# Designing a minibinder for the iron-sulfur subunit of xanthine dehydrogenase

The target is the iron-sulfur subunit of a bacterial xanthine dehydrogenase.

Target sequence: MIKTKTLVNLKVNDQDHSIVVKNKETLLYTLRERLNLTGTKKGCESGDCGACTVLLSGKPVTSCVLLTVDCDGKEITTIEGLSQNGKLHPIQKAFIDNGAVQCGYCTPGMILSAKALLDTNKNPTEEEIREAISGNLCRCTGYEKIVKAIKSLSGNDCNS

Starting minibinder: PSPFYKREIRERVREFMKEFRRRGKRVIKTYYDDDDDDDREELIELMKEFLEREKKKFKKEFKDDLSEEYIEKVMEIMEDILEEILNQ

The two are predicted to dock like this:
């Protein structure tokens, strides 16, 4: 019997999911179409633009080029998972306060890349910030406001 | 027999079984969401795999809180729940 479907277990935003997916299905498709988590945006779907960035075991990945079957048993964080009790995460607030949000299409990926950086480097330099978001393209802003927003969180504990 | 367990442990078991039922229904739903032809034998195999994963998860989570006899009884109930869901 040639199987085209696989059972996967994913922990997404601290919630356990058991679902059947196609073997060639991307993580982006699973998040958006099977789990209705549409905060992860569809962009180039070739890994180049970063709009689909999510955290896989705490590390930023382009979900459009990952197979869901390769994520079995792993933890995923999407932008929906940052809010607690309806309140914005400090990173989300910093983006808003610094004018780093325009059309909002690149924003979920940028915020998650920033979270991954700040979780491991509490005082990043501007160069380190620019490197951390280098996989995220934004056509609506100059990157300076995004860098400023991330830098405003330096030296503070933003992981609550 | 139903051993005497603290309320907290009984509530954790109840919550696990509620979530187990929800996850089982989701496996079936996502199997049928695609345009592919139905294959009941394929679904049954996937549900058996799901059941085995859930049994391991339950045993690991409650190994220090429940007797092995009670754990086995709960796992039999899990089998009955999946048969119920499959026949809906």
């Amino acid at each position: 019997m040639i199987k085209t479907k696989t059972l996967v277990n994913l922990k997404v935003n601290d919630q356990d999911h058991s679902i059947v997916v196609k073997n060639k299905e991307t993580l982006l498709y699973t998040l958006r179409e099977r789990l209705n988590l549409t905060g992860t945006k569809k962009g180039c779907e070739s890994g180049d633009c970063g709009a689909c960035t999510v955290l896989l075991s705490g590390k930023p990945v382009t979900s459009c080029v990952l197979l869901t079957v390769d994520c079995d048993g792993k933890e995923i964080t999407t932008i929906e998972g940052l809010s607690q009790n309806g309140k914005l995460h400090p990173i989300q607030k910093a983006f808003i306060d610094n004018g780093a949000v325009q059309c909002g299409y690149c924003t979920p990926g940028m915020i998650l890349s920033a979270k991954a950086l700040l979780d491991t480097n509490k005082n990043p330099t501007e160069e380190e910030i620019r490197e951390a978001i280098s996989g995220n393209l934004c056509r609506c802003t100059g990157y300076e406001k995004i860098v400023k927003a991330i830098k405003s969180l330096s030296g503070n504990d933003c992981n609550s | 027999p139903s051993p005497f367990y603290k309320r907290e442990i009984r509530e954790r078991v109840r919550e696990f079984m509620k979530e187990f039922r929800r996850r089982g229904k989701r496996v079936i739903k996502t199997y049928y969401d695609d345009d592919d032809d139905d294959d009941r034998e394929e679904l049954i195999e996937l549900m058996k795999e799901f059941l085995e994963r859930e049994k391991k998860k339950f045993k690991k989570e409650f190994k220090d809180d429940l007797s092995e006899e009670y754990i086995e009884k709960v796992m039999e109930i899990m089998e009955d729940i999946l048969e119920e869901i499959l026949n809906q």

All structures and binding effects described here are computed, and none has been measured.

## L46->Y

L46, in the binder's second helix, rests against V20 of the target. With tyrosine in its place, computed binding is about the same, and the starting design remains the current lead.

The ring keeps V20, reaches the target's K5 and T6, and hydrogen-bonds to the K5 backbone. Elsewhere, binder R23 gains contact with target D16, while binder R53 leaves target L7. The cost of taking a hydroxyl out of water may offset the wider contact.

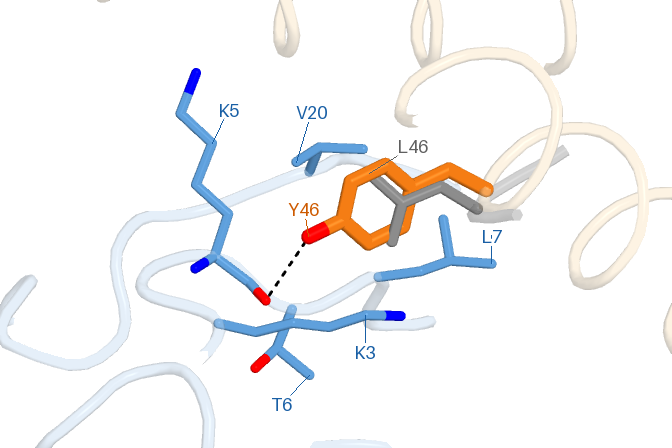
L46->Y beside target K5, T6, L7 and V20, with the old side chain in gray, the new one in orange and target residues in blue. Dashes in these pictures mark polar contacts in a single prediction; the discussion ignores those that don't recur across predictions.

## D34->M

The binder's loop residue D34 lies against target K22 and forms a salt bridge with target R34. The methionine mutant ranks about level with the current lead.

Methionine spreads over the target's K5, V20, V21, K22 and R34, but gives up the salt bridge. Binder E42 pairs with target K5, which loses its hydrogen bond to the backbone of binder Y31. Gains and losses appear to cancel.

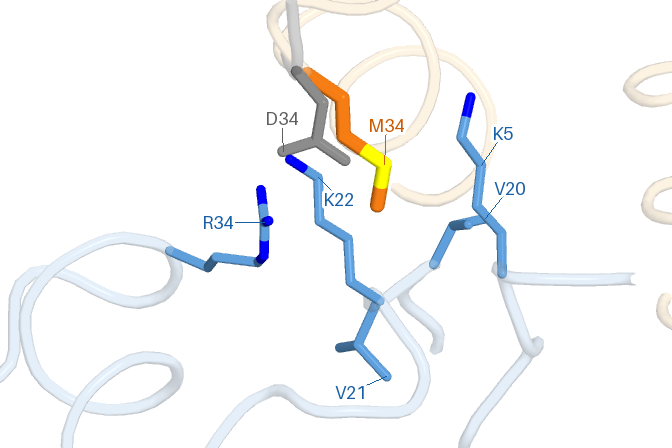
D34->M with target K5, V20, V21, K22 and R34.

## R22->N

R22, in the binder's first helix, only grazes the target's Q15 and D16. The calculation is indifferent to an asparagine here.

The shorter side chain makes no lasting contact, although binder L46 picks up target T6. Such a marginal arginine probably has little to lose.

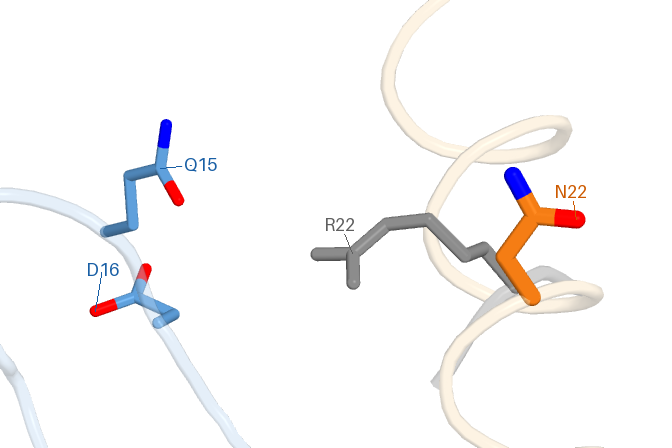
R22->N near target Q15 and D16.

## D36->P

From the binder's loop, D36 forms a salt bridge with target K5. Replacing it with proline leaves predicted binding essentially unchanged.

Proline has no persistent contact with the target. The lost ion pair seems dispensable, as is common where water competes for both charges.

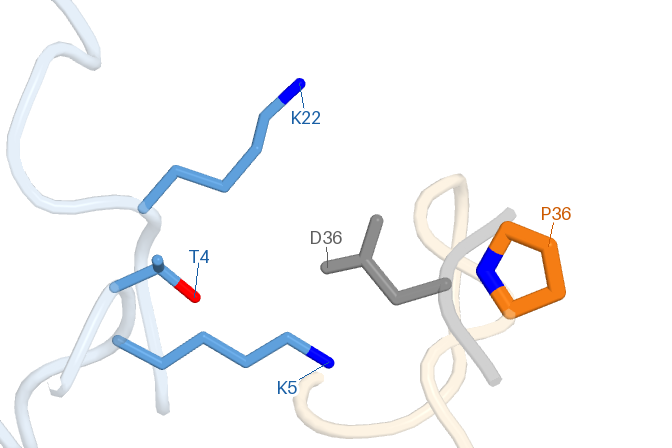
D36->P near target T4, K5 and K22.

## R53->Q

R53, in the binder's second helix, lies along target L7 and makes a salt bridge with target D72. When it becomes glutamine, computed binding goes down.

Glutamine hydrogen-bonds to target N9 but keeps neither original contact. Binder K57 also loses its pairing with target D16, and new contacts from binder T30 to target R34 and binder L46 to target T6 do not compensate. Arginine probably suits this site because its long stem can cover a leucine while its charged tip reaches an aspartate.

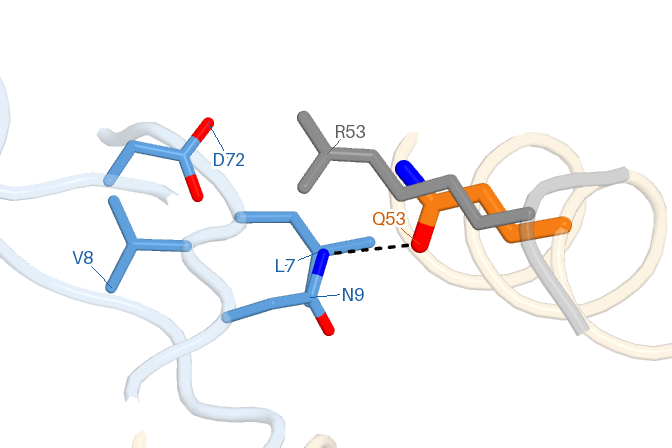
R53->Q with target L7, V8, N9 and D72.

## E49->F

Binder E49, a turn earlier in the same helix, also touches target L7. The phenylalanine mutant is a poorer predicted binder.

The ring still meets L7, and binder F50 joins it there while binder R53 loses that contact. These shifts do not clearly explain the result. One possibility is that glutamate helps position R53, since opposite charges a helical turn apart often pair.

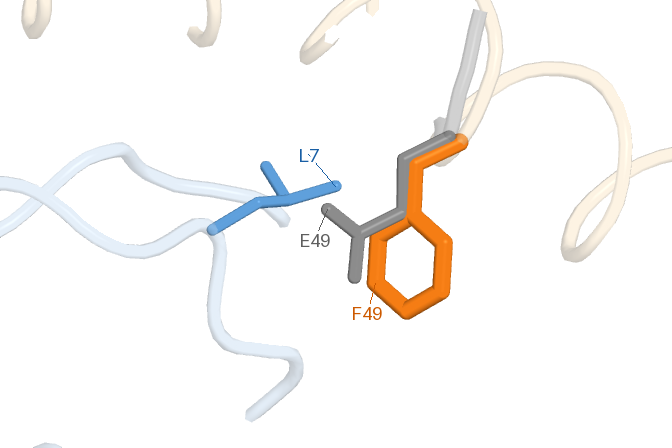
E49->F beside target L7.

## K57->R

K57, farther along the binder's second helix, forms a salt bridge with target D16. Exchanging it for arginine has no clear effect on the ranking.

Arginine keeps the positive charge but only brushes D16, which suggests that a close ion pair matters little here.

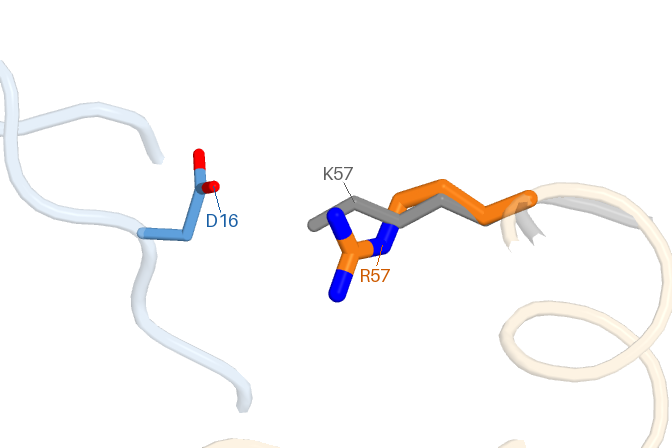
K57->R near target D16.

## F50->Y

F50, in the binder's second helix, sits against target S18. The tyrosine mutant is computed to bind about as well as the current lead.

Its ring keeps that contact, and the hydroxyl finds no steady partner on the target. The two aromatic residues seem to do the same job.

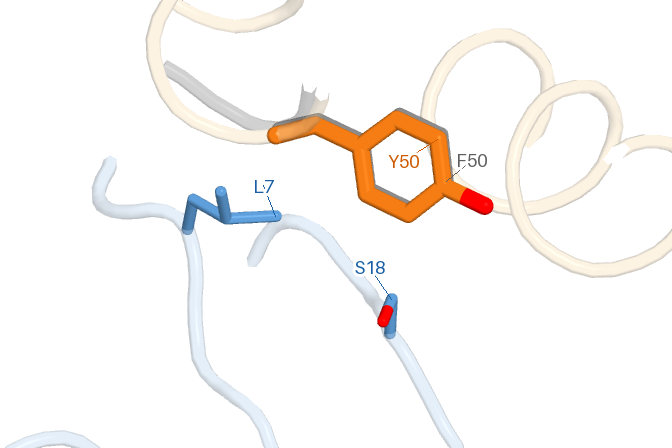
F50->Y with target L7 and S18.

## R23->I

R23, in the binder's first helix, also leans on target S18. Isoleucine at this position is disfavored by the calculation.

The S18 contact survives, but binder K57 loses its salt bridge with target D16. Binder E41 now touches target M1, and binder E42 hydrogen-bonds to the backbone of target T4 and K5. The pose may have shifted, perhaps because a short, branched, uncharged side chain fits the polar surface around D16 and S18 less well.

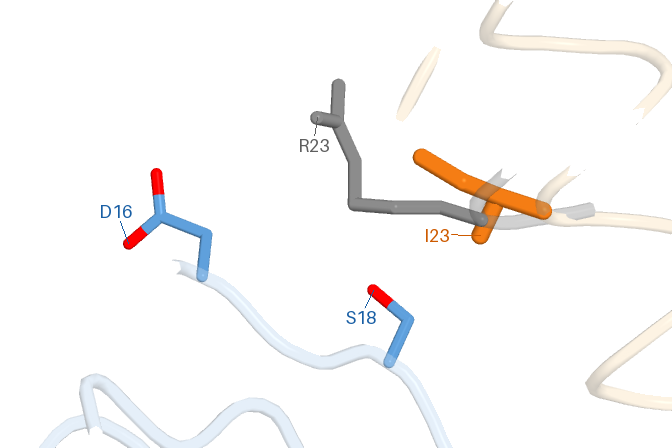
R23->I near target D16 and S18.

## Y31->S

Y31, in the binder's first helix, contacts target K5 and V20, and its backbone hydrogen-bonds to K5. The serine mutant ranks lower than the current lead.

Serine preserves the hydrogen bond and some contact with V20, but no longer lies against K5. The likely loss is the broad aromatic face, which can cover the nonpolar stem of a lysine.

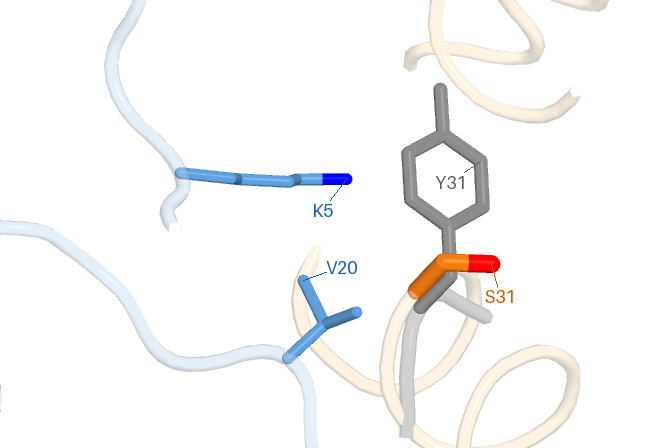
Y31->S with target K5 and V20.

## L46->F

Binder L46, whose steady partner is target V20, now becomes phenylalanine. Computed binding goes up, and this mutant becomes the current lead.

The ring spans the target's K5, T6, L7 and V20, bridging two strands. Tyrosine covers much of this patch with no net gain, so size alone is not the explanation. Phenylalanine probably does better because it also settles against L7 and has no hydroxyl to accommodate.

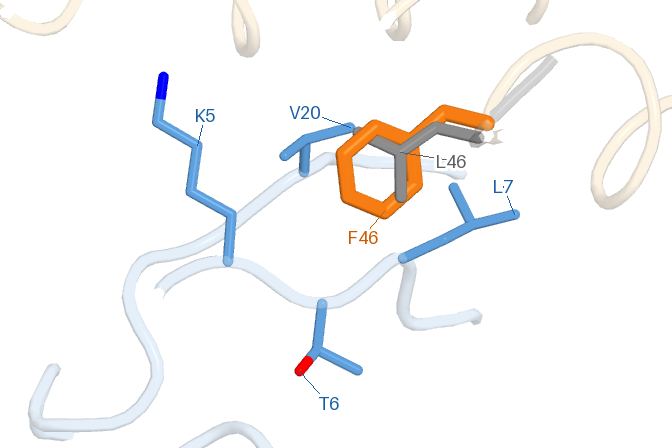
L46->F with target K5, T6, L7 and V20.

## D35->S

In the current lead, which carries F46, the binder's loop residue D35 has no lasting contact with the target. A serine there leaves computed binding roughly where it was, and the mutation is not kept.

Serine also stays clear of the target, so this charge appears to play little part in recognition.

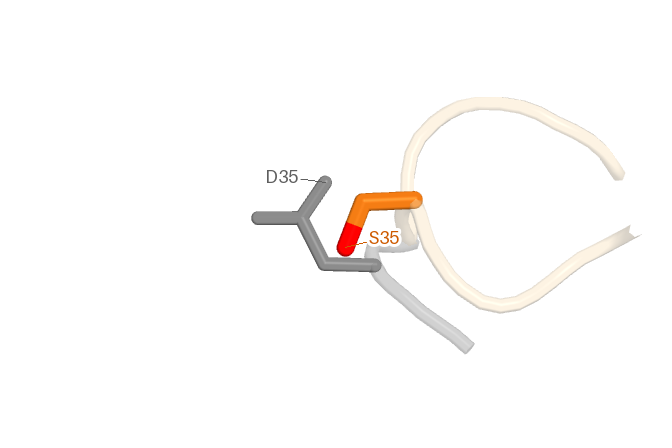
D35->S, with no target residue close enough to be drawn.

## R40->Y

R40, in the binder's second helix, makes no persistent contact with the target. The tyrosine mutant ranks alongside the current lead without replacing it.

The ring finds no partner either. Added aromatic surface presumably helps only where the target is within reach.

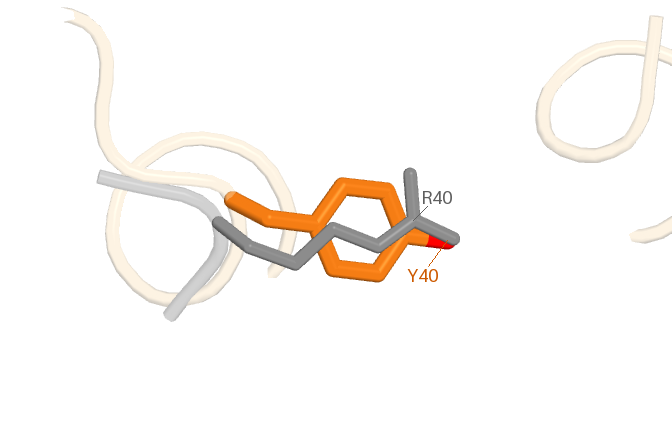
R40->Y, with no target residue near enough to be shown.

## K57->N

Binder K57, the salt-bridge partner of target D16, is changed to asparagine. The mutation is computed to be neutral, and lysine stays.

Asparagine has no steady contact with the target. Together with K57->R, this suggests that the salt bridge is expendable, and that its loss alone is unlikely to explain the outcomes of R53->Q and R23->I.

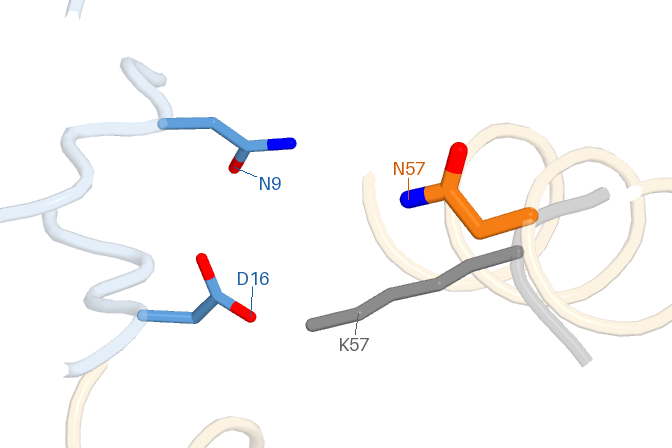
K57->N near target N9 and D16.

## R23->A

In the current lead, binder R23 lies across target D16 and S18. Trimming it to alanine gives a poorer predicted binder.

Alanine loses D16 and only skims S18. Since isoleucine keeps the S18 contact and is also disfavored, the position probably needs arginine's reach, its positive charge near D16, or both.

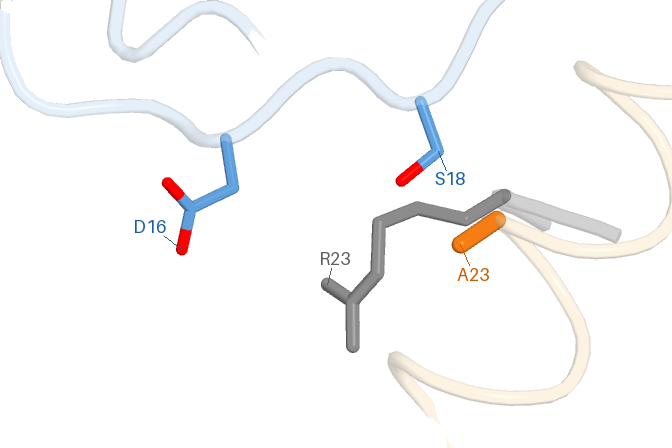
R23->A near target D16 and S18.

## R26->E

R26, in the binder's first helix, touches target I19 in the current lead. Reversing its charge with glutamate is computed to be favorable, and the mutant, carrying both E26 and F46, takes over as the current lead.

Glutamate lies along the target's H17, S18 and I19, hydrogen-bonding to H17 and to the S18 backbone. Binder R23 now reaches H17 too, the backbones of binder V27 and target S18 share a hydrogen bond, and the backbone of binder T30 bonds to target R34. A carboxylate can accept hydrogen bonds that arginine cannot, and this probably seats the helix more closely against the strand. Removing a positive charge near target R34 may also help.

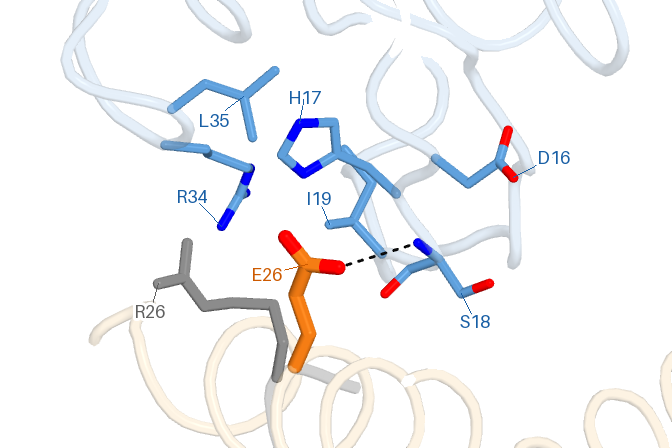
R26->E with target D16, H17, S18, I19, R34 and L35.

## F46->R

Binder F46 covers the target's K5, T6, L7 and V20. With arginine in its place, the design ranks lower, so phenylalanine is retained.

Arginine keeps only V20 and brings its charge close to target K3. Around target L7, binder E49 loses contact, and binder R53 trades its hydrogen bond to the L7 backbone for nonpolar contact. Lost aromatic coverage and repulsion between like charges are the likely causes.

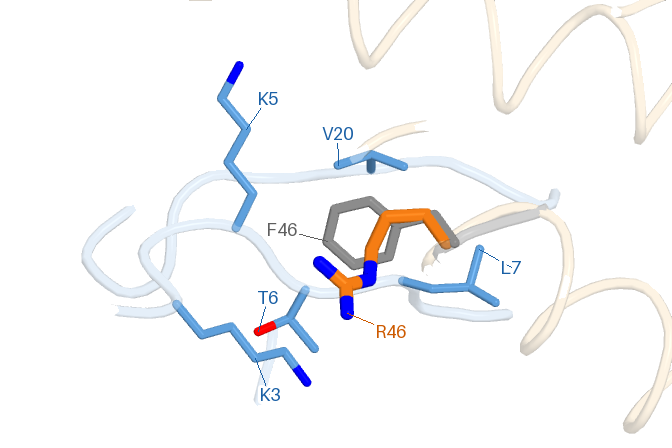
F46->R with target K3, K5, T6, L7 and V20.

## The resulting design

The best design overall combines L46->F and R26->E. It ranks far higher than the starting design, and its interface is predicted with confidence.

Final sequence: PSPFYKREIRERVREFMKEFRRRGKEVIKTYYDDDDDDDREELIEFMKEFLEREKKKFKKEFKDDLSEEYIEKVMEIMEDILEEILNQ

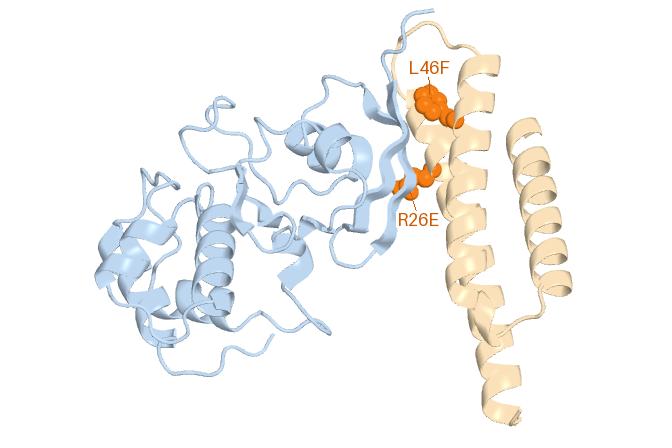
The final complex, with the target in pale blue, the binder in pale orange and the side chains that differ from the start as orange spheres.

## What this target wants from a binder

The predictions favor two helices laid against the target's strands at K5 to L7 and D16 to V20. Over the patch formed by target K5, T6, L7 and V20, they favor phenylalanine at binder position 46, with the aromatic ring of binder Y31 also covering K5 and V20. Along target H17 and S18, they favor a hydrogen-bond acceptor, glutamate, at binder position 26. Binder V27 and T30 add backbone-directed hydrogen bonds to the same strand, though neither is tested by mutation.

Long, positive side chains are preferred at binder positions 23 and 53, the first lying over target D16 to S18 and the second linking target L7 and D72. Glutamate is preferred to phenylalanine at binder position 49, while either phenylalanine or tyrosine serves at 50.

The calculation argues against shortening binder R23, Y31 or R53, and against placing a positive charge at position 46, near target K3. Binder positions 22, 34, 35, 36, 40 and 57 tolerate the mutations tried, even where a salt bridge is lost, but none of those mutations improves predicted binding.